Side-chain replacements in a minibinder against a peptidase C39-like domain

The binder covered a largely hydrophobic helical surface and the adjoining, positively charged strands and loops of its target, a peptidase C39-like domain-containing protein from the Parcubacteria group. All structures and outcomes were computed, and none was tested experimentally.

Target sequence: MTLVRTNQGVSWIKWLLFYVAARLFDALWRINAPKADIELFLTSAFKDIYQSQEASFVPLQETPSSFESLHWHTFGFETKEEYEFWCVRLCGIACLKIVLNYFQIDLGANIATITKWCRLHGGYDVIADRGWTHRSLTAYLGHKGLKVSLGRLILWSMIIHNFRQNNVLIVSIKEGKGVNPLIGDGHLIVLVGASEASGERWVHYLDPAKPEKPFMNQASSMTWSDFLRLYRLRFIKVSNNN

Starting binder, 68 residues in three helices: MDRSRRRFRRLFEFLEDLNDSFFYKADDSDDDDDEADIQYYLYVLAAIIAFLIDPKNGSLFRRLIRRF

Predicted complex (target, then binder):
Amino acid sequence: MTLVRTNQGVSWIKWLLFYVAARLFDALWRINAPKADIELFLTSAFKDIYQSQEASFVPLQETPSSFESLHWHTFGFETKEEYEFWCVRLCGIACLKIVLNYFQIDLGANIATITKWCRLHGGYDVIADRGWTHRSLTAYLGHKGLKVSLGRLILWSMIIHNFRQNNVLIVSIKEGKGVNPLIGDGHLIVLVGASEASGERWVHYLDPAKPEKPFMNQASSMTWSDFLRLYRLRFIKVSNNN
Amino acid sequence: MDRSRRRFRRLFEFLEDLNDSFFYKADDSDDDDDEADIQYYLYVLAAIIAFLIDPKNGSLFRRLIRRF
Repeated sequence: MTLVRTNQGVSWIKWLLFYVAARLFDALWRINAPKADIELFLTSAFKDIYQSQEASFVPLQETPSSFESLHWHTFGFETKEEYEFWCVRLCGIACLKIVLNYFQIDLGANIATITKWCRLHGGYDVIADRGWTHRSLTAYLGHKGLKVSLGRLILWSMIIHNFRQNNVLIVSIKEGKGVNPLIGDGHLIVLVGASEASGERWVHYLDPAKPEKPFMNQASSMTWSDFLRLYRLRFIKVSNNN
Repeated sequence: MDRSRRRFRRLFEFLEDLNDSFFYKADDSDDDDDEADIQYYLYVLAAIIAFLIDPKNGSLFRRLIRRF
């Protein structure tokens, strides 16, 4: 007999261990790090998006849930029904497209082609409908020649380190509000910047699910503290070894 | 000061290496690895605590307590 309460208890234990470790390490980092304001963004294109912070028309949003069904063939799907099924499930695939665009690899690949590839590699169980496996997403990026690894621990210093190396992070966060980020639905976003001024730390990101906010086709931001409360303990690190 | 920063960098590098995570190599579903996740974060926390209680790093522990 399997008890459902043990799964939720395990989720709390996992998150609490992460949160305590991250807070403790961040305190050590603040003691040992040089005092300097930080502003790091991936590529000038992402930096330009962040600097606007106002409504802009950025073509990096690949979540078509706000588009009319008339545009379904633009994403390469064969039928309207196929498009309507996938368009609300594309956050992981859209993150792949954002990363490929950043590294300027395979710019002609359409969303449906990437979706089909990841499905053929076990990426989505349409019956369970539990989202994209990170393994299939990493496999696709590796197939395109990128160096990819999966991780559990995110620290502020790690984000800074990765941005300085021009690595891209796809992170899993809680969708909506709640206390335990491991309970309920998850969502994938791409981290594109980090800044710290006046003691406040900010992460900057592209969220492929935000096309319904017409002035949100620019990078979004949240405090580091808010990020830690939303983080679902999984990320994908992508680097392009020149 | 330089020795303290060097020891802290080694802790950071250890945690980065742990993230390259041989625990992930055969994982088809992240949600199904509760035991591996708990073990992983226990190792992370143990490494941080071991760094803090190391007599060579005693001043960092005292400074951390004072931020209270």

Each round made replacements in the binder and compared the variant with the template, the best design up to that point.

1. In the model, arginine in place of Glu16 with glutamate in place of Asp31 appeared neutral for binding. Arg16 only grazed the target's Met158, against which Glu16 had packed, and Glu31 did not keep the salt bridge to the target's Arg130. Both contacts seemed dispensable, and the template was retained.

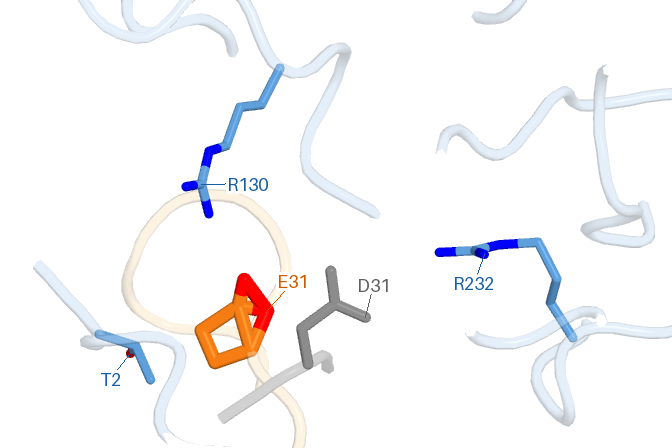
Glutamate in place of Asp31 near the target's Arg130 and Arg232, with the old side chain gray, the new one orange and target residues blue. These views use one predicted model apiece and draw its polar contacts as dashes; the text follows the consensus of the predictions, so the two can differ.

2. Glycine in place of Asp30 with glutamate in place of Tyr41 was expected to lower affinity sharply. Tyr41 had lain against the target's Leu17, Phe18, Arg152, Leu153 and Leu233 and hydrogen-bonded to the Arg152 backbone. Glu41 formed a salt bridge with Arg152 but lost most of that packing, probably a poor exchange in so hydrophobic a site. Gly30 also gave up a hydrogen bond to the target's His134. The pair was discarded.

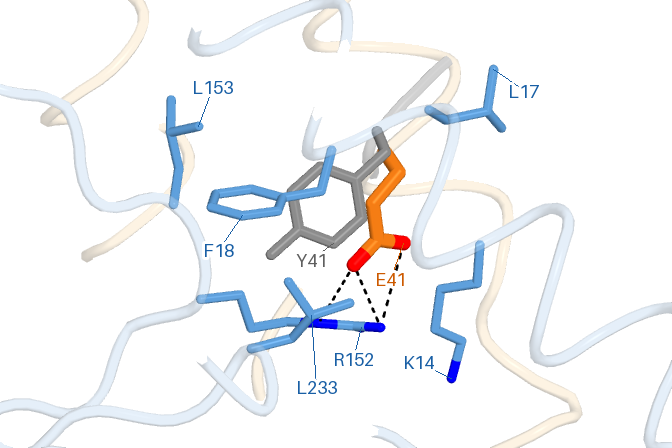
Glutamate in place of Tyr41 among the target's Lys14, Leu17, Phe18, Arg152, Leu153 and Leu233.

3. With glycine in place of Phe23 and lysine in place of Tyr24, the binder's predicted hold was essentially unchanged. Lys24 lost the tyrosine's contacts with the target's Leu150, Gly151, Arg152 and Arg234. Gly23 formed a backbone hydrogen bond with Leu150, which may have compensated. The template stood.

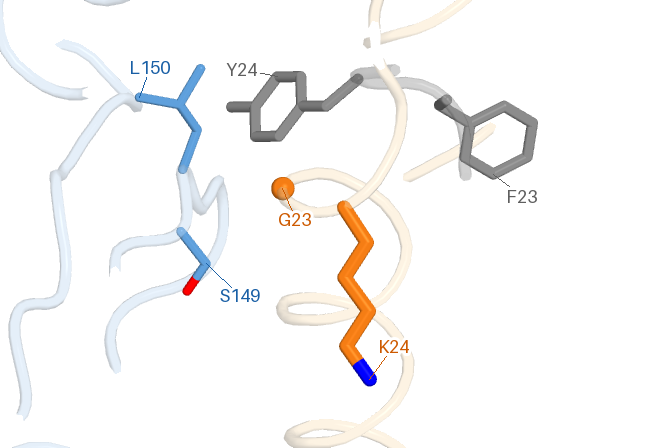
Lysine in place of Tyr24 and glycine in place of Phe23 near the target's Ser149 and Leu150, with the old binder laid onto the new pose.

4. The variant with lysine in place of Asp30 and glutamate in place of Leu45 was predicted to bind less tightly than the template and was dropped. Lys30 lost the hydrogen bond to the target's His134 and brushed its like-charged Arg130. Glu45 still packed on the target's Ala21, but put a charge against a nonpolar surface. Either replacement could have been responsible.

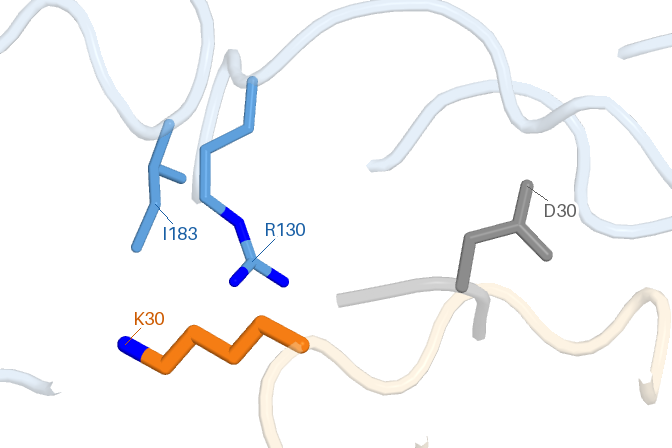
Lysine in place of Asp30 near the target's Arg130 and Ile183, with the old binder laid onto the new pose.

5. Threonine in place of Asp34 and glutamine in place of Arg63 left the modelled hold neither tighter nor looser. Thr34 exchanged a salt bridge with the target's Lys14 for a hydrogen bond, suggesting that a neutral polar group sufficed. Gln63 still packed on the target's Ile31 but no longer bonded to its backbone. Neither was adopted.

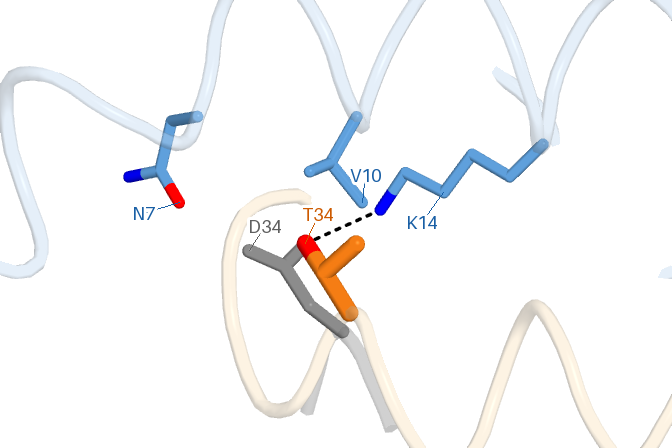
Threonine in place of Asp34 beside the target's Asn7, Val10 and Lys14.

6. Arginine in place of Tyr24, serine in place of Asp30 and alanine in place of Arg67 appeared to compromise predicted binding. None made a steady contact, so their predecessors' interactions with the target's Leu150 to Arg152, Arg234, His134 and Ile31 disappeared. Since Tyr24 had been replaced without penalty in round 3, the cost may have been cumulative. The template was kept.

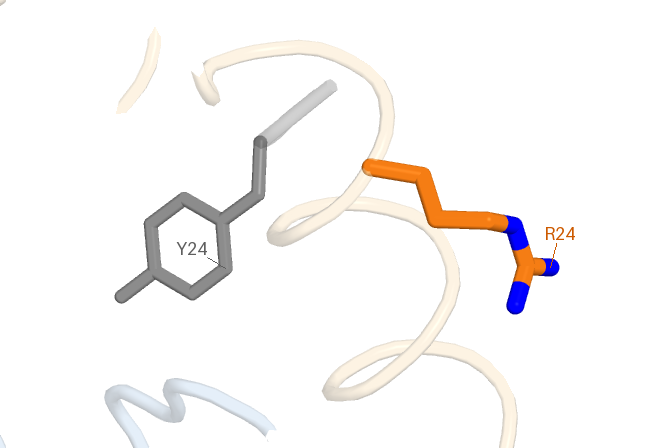
Arginine in place of Tyr24, with the old binder laid onto the new pose and no target residue close enough to be drawn.

7. Arginine in place of Tyr40 with histidine in place of Tyr41 was expected to reduce affinity greatly and was rejected. The variant could not be placed reliably on the target, so its contacts were unknown. Both tyrosines had packed on the target's Arg152 and Leu153, a site plausibly ill suited to an added positive charge and a smaller, more polar ring.

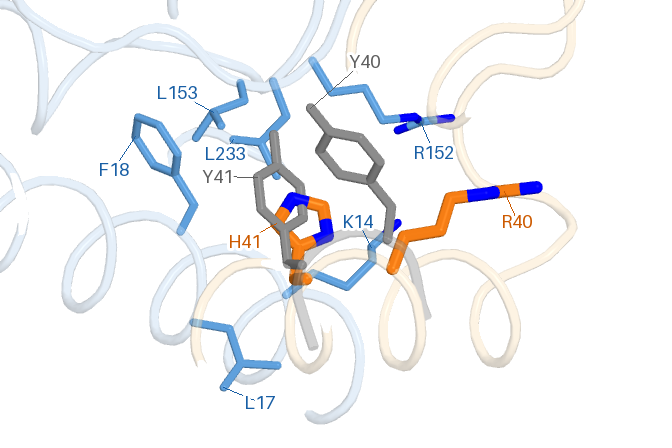
Histidine in place of Tyr41 and arginine in place of Tyr40, with the target's Leu17, Phe18, Arg152 and Leu153.

8. With valine in place of both Tyr41 and Ile48, the computed hold loosened greatly. Of the tyrosine's partners on the target, Val41 reached only Leu17, while Val48 kept Leu24 and Phe25 but lost Ala21. Hydrophobicity without reach was apparently insufficient, and the variant was discarded.

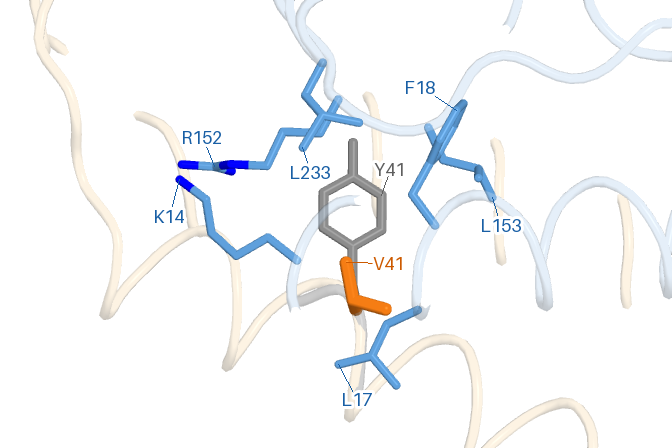
Valine in place of Tyr41 among the target's Leu17, Phe18, Arg152, Leu153 and Leu233.

9. The variant with asparagine in place of Leu15 and alanine in place of Ile38 was predicted to bind far less tightly than the template and was set aside. No dependable pose emerged. Leu15 had covered the target's Phe25 and Leu153, and Ile38 its Ile13 and Lys14, so the replacements probably weakened the nonpolar footing of two helices at once.

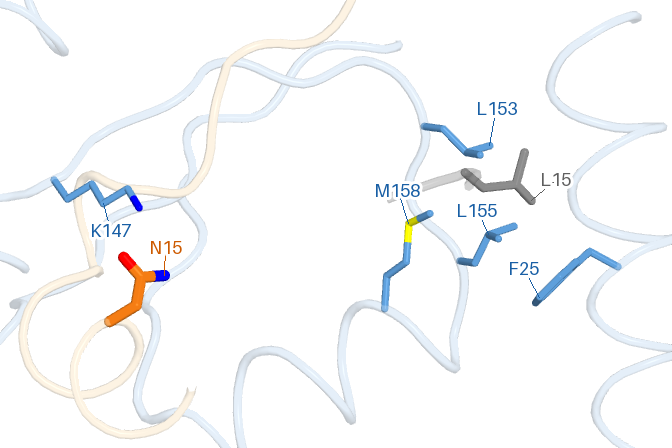
Asparagine in place of Leu15 near the target's Phe25, Leu153 and Met158, with the variant laid onto the earlier design's pose.

10. Histidine in place of Phe22, glycine in place of Phe23 and glutamine in place of Asp30 made the modelled hold tighter, and this variant became the template. The His22 backbone hydrogen-bonded to the target's Arg152, which Gly23 merely grazed. Gln30 made no steady contact, but the binder's Tyr24 took over the packing and hydrogen bond with the target's His134 and also bonded to its Phe235 backbone. A reseated loop may have explained the gain, though no replacement could be credited alone.

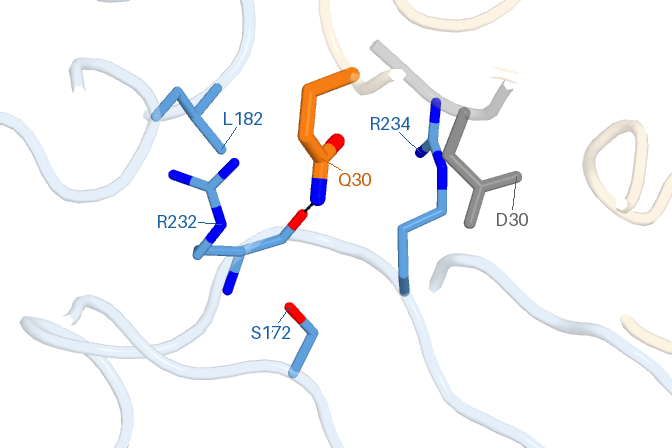
Glutamine in place of Asp30 near the target's Arg232 and Arg234, with the old binder laid onto the new pose.

11. Asparagine in place of Asp34 with tryptophan in place of Phe68 appeared neutral for predicted binding. Asn34 hydrogen-bonded to the target's Lys14, much as threonine had. Trp68 packed on the target's Leu24 and Ala27, where Phe68 had made no steady contact, yet the pair brought no net benefit and was not kept.

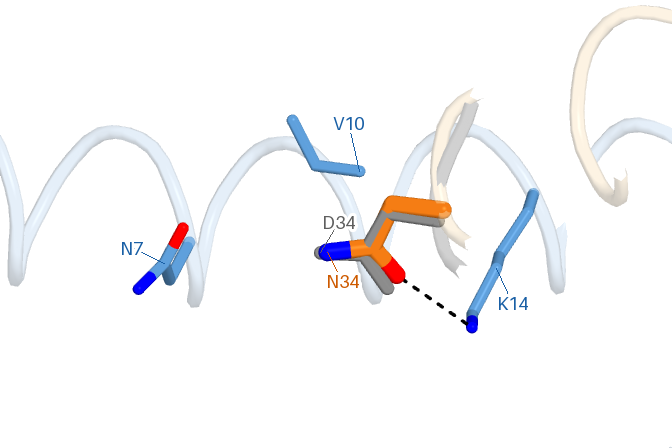
Asparagine in place of Asp34 beside the target's Asn7, Val10 and Lys14.

12. Valine in place of Leu64 with leucine in place of Phe68 was expected to raise affinity, and both entered the template. Val64 kept the packing on the target's Ala27 and Leu28 and added Leu24. Leu68 packed on the target's Arg23 and hydrogen-bonded to it through its own backbone. The smaller side chains perhaps let the binder's C-terminal end settle closer.

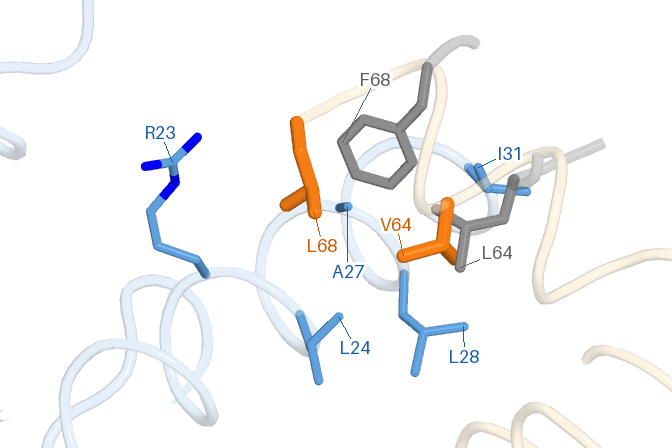
Valine in place of Leu64 and leucine in place of Phe68 along the target's Arg23, Leu24, Ala27, Leu28 and Ile31.

13. With valine in place of Ile38 and lysine in place of Arg63, the predicted hold stayed about the same, so the template remained. Val38 kept the target's Lys14 but lost Ile13, and Lys63 only skimmed the target's Ile31, on which arginine had packed. Modest trimming at these positions seemed tolerable.

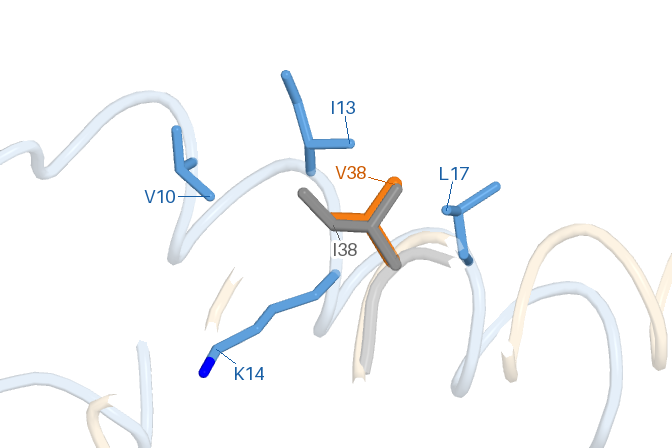
Valine in place of Ile38 beside the target's Val10, Ile13, Lys14 and Leu17.

14. The variant with lysine in place of Ala26 and methionine in place of Leu42 was predicted to bind about as well as the template and was not adopted. Lys26 lost the alanine's contacts with the target's His134 and Arg135, but the binder's Asp27 engaged Thr133 and His134, possibly offsetting this. Met42 packed on the target's Leu17 as leucine had.

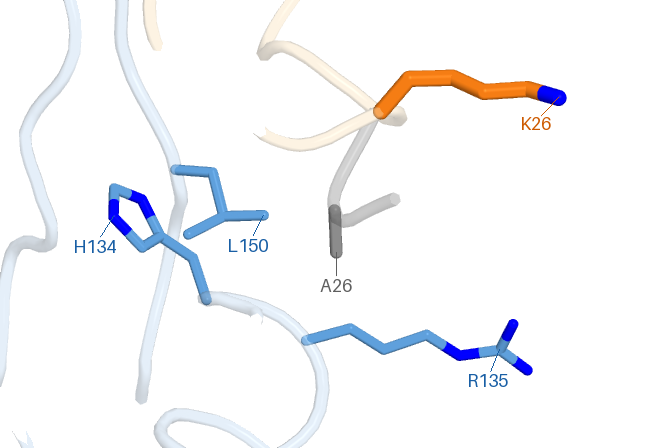
Lysine in place of Ala26 near the target's His134, Arg135 and Leu150.

15. Lysine in place of Ser4 and tryptophan in place of Phe8 made the modelled hold looser, and both were dropped. Lys4, like serine, had only slight contact with the target's Asn32. Trp8 kept the target's Phe25, Leu28 and Trp29 but exchanged Asn32 for Ser157. The larger ring may have fitted less well, although the contacts did not clearly explain the decline.

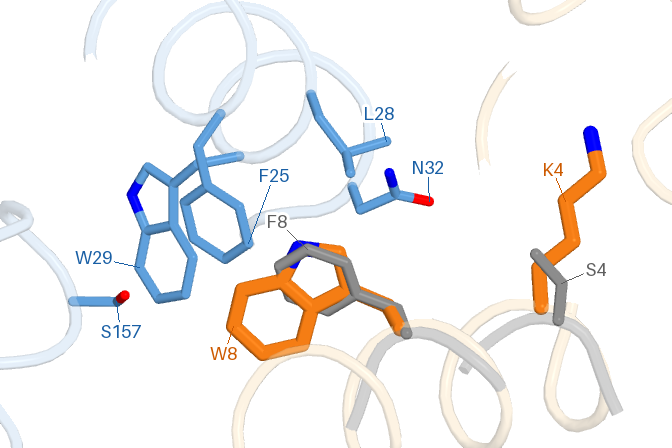
Tryptophan in place of Phe8 and lysine in place of Ser4, with the target's Phe25, Leu28, Trp29, Asn32 and Ser157.

16. Histidine in place of Asn19 with serine in place of Leu60 appeared to weaken predicted binding. Asn19 had hydrogen-bonded to the target's backbone at Arg152 and Leu153, a role suited to its small amide, whereas His19 only packed on Gly151. Ser60 lost the leucine's packing on the target's Leu28 and Ile31, and the salt bridge from the binder's Asp20 to the target's Lys237 also disappeared. The template was retained.

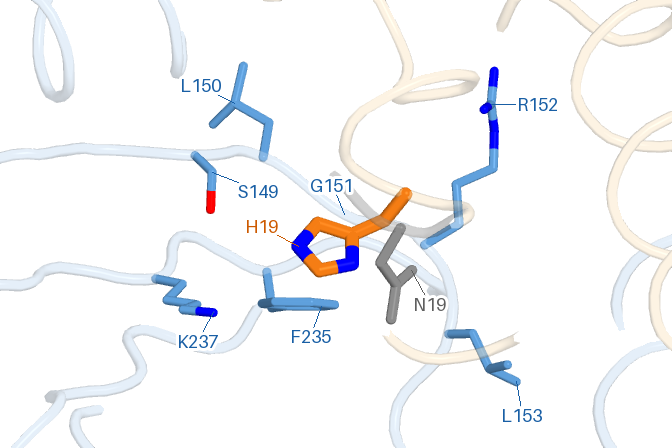
Histidine in place of Asn19 near the target's Gly151, Arg152, Leu153, Phe235 and Lys237.

17. Methionine in place of Phe12 with isoleucine in place of Leu52 was expected to increase affinity, and both were carried forward. Met12 kept the target's Phe25 and Ser157, gave up Met158 and His161, and reached Trp29. Ile52 packed on the target's Leu24 as well as Leu28. Some packing was lost elsewhere, so the gain may have reflected better fit rather than more contact.

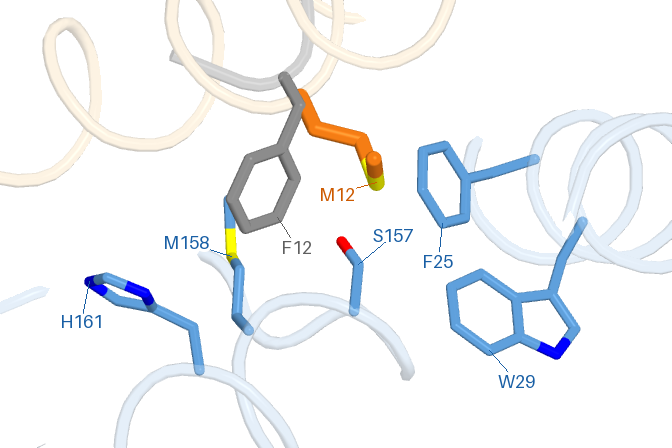
Methionine in place of Phe12 among the target's Phe25, Trp29, Ser157, Met158 and His161.

The best design combined the replacements of rounds 10, 12 and 17. It had a confidently modelled interface and was predicted to bind far better than the starting binder.

Final binder: MDRSRRRFRRLMEFLEDLNDSHGYKADDSQDDDDEADIQYYLYVLAAIIAFIIDPKNGSLFRRVIRRL

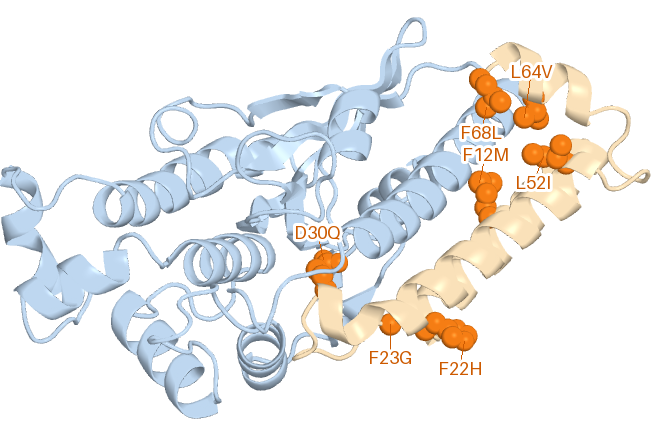
The whole final complex, with the target pale blue, the binder pale orange and the side chains that differ from the start as orange spheres.

The predictions favored nonpolar cover along the target's helix from Ile13 to Ile31. The binder supplied it with Phe8, Met12 and Leu15 around the target's Phe25, and with aliphatic residues at positions 38, 42, 45, 48, 52, 60, 64 and 68. Tyrosine at binder position 41 appeared central, spanning the target's Leu17, Phe18, Arg152 and Leu233. Every variant that replaced it fared far worse, although each carried a second replacement.

On the polar side, the favored binder used Asn19 to hydrogen-bond to the target's backbone, and a loop bearing His22, Gly23 and Tyr24 to lie along Leu150 to Arg152. Its aspartates at 20, 27, 33, 34 and 37 met the target's lysines and arginines, though a neutral polar residue served at 34 and position 31 tolerated losing its salt bridge. The predictions argued against charged or polar residues at the nonpolar positions 15, 45 and 60, histidine at 19, tryptophan at 8 and anything smaller at 41, with the caveat that none was tested alone.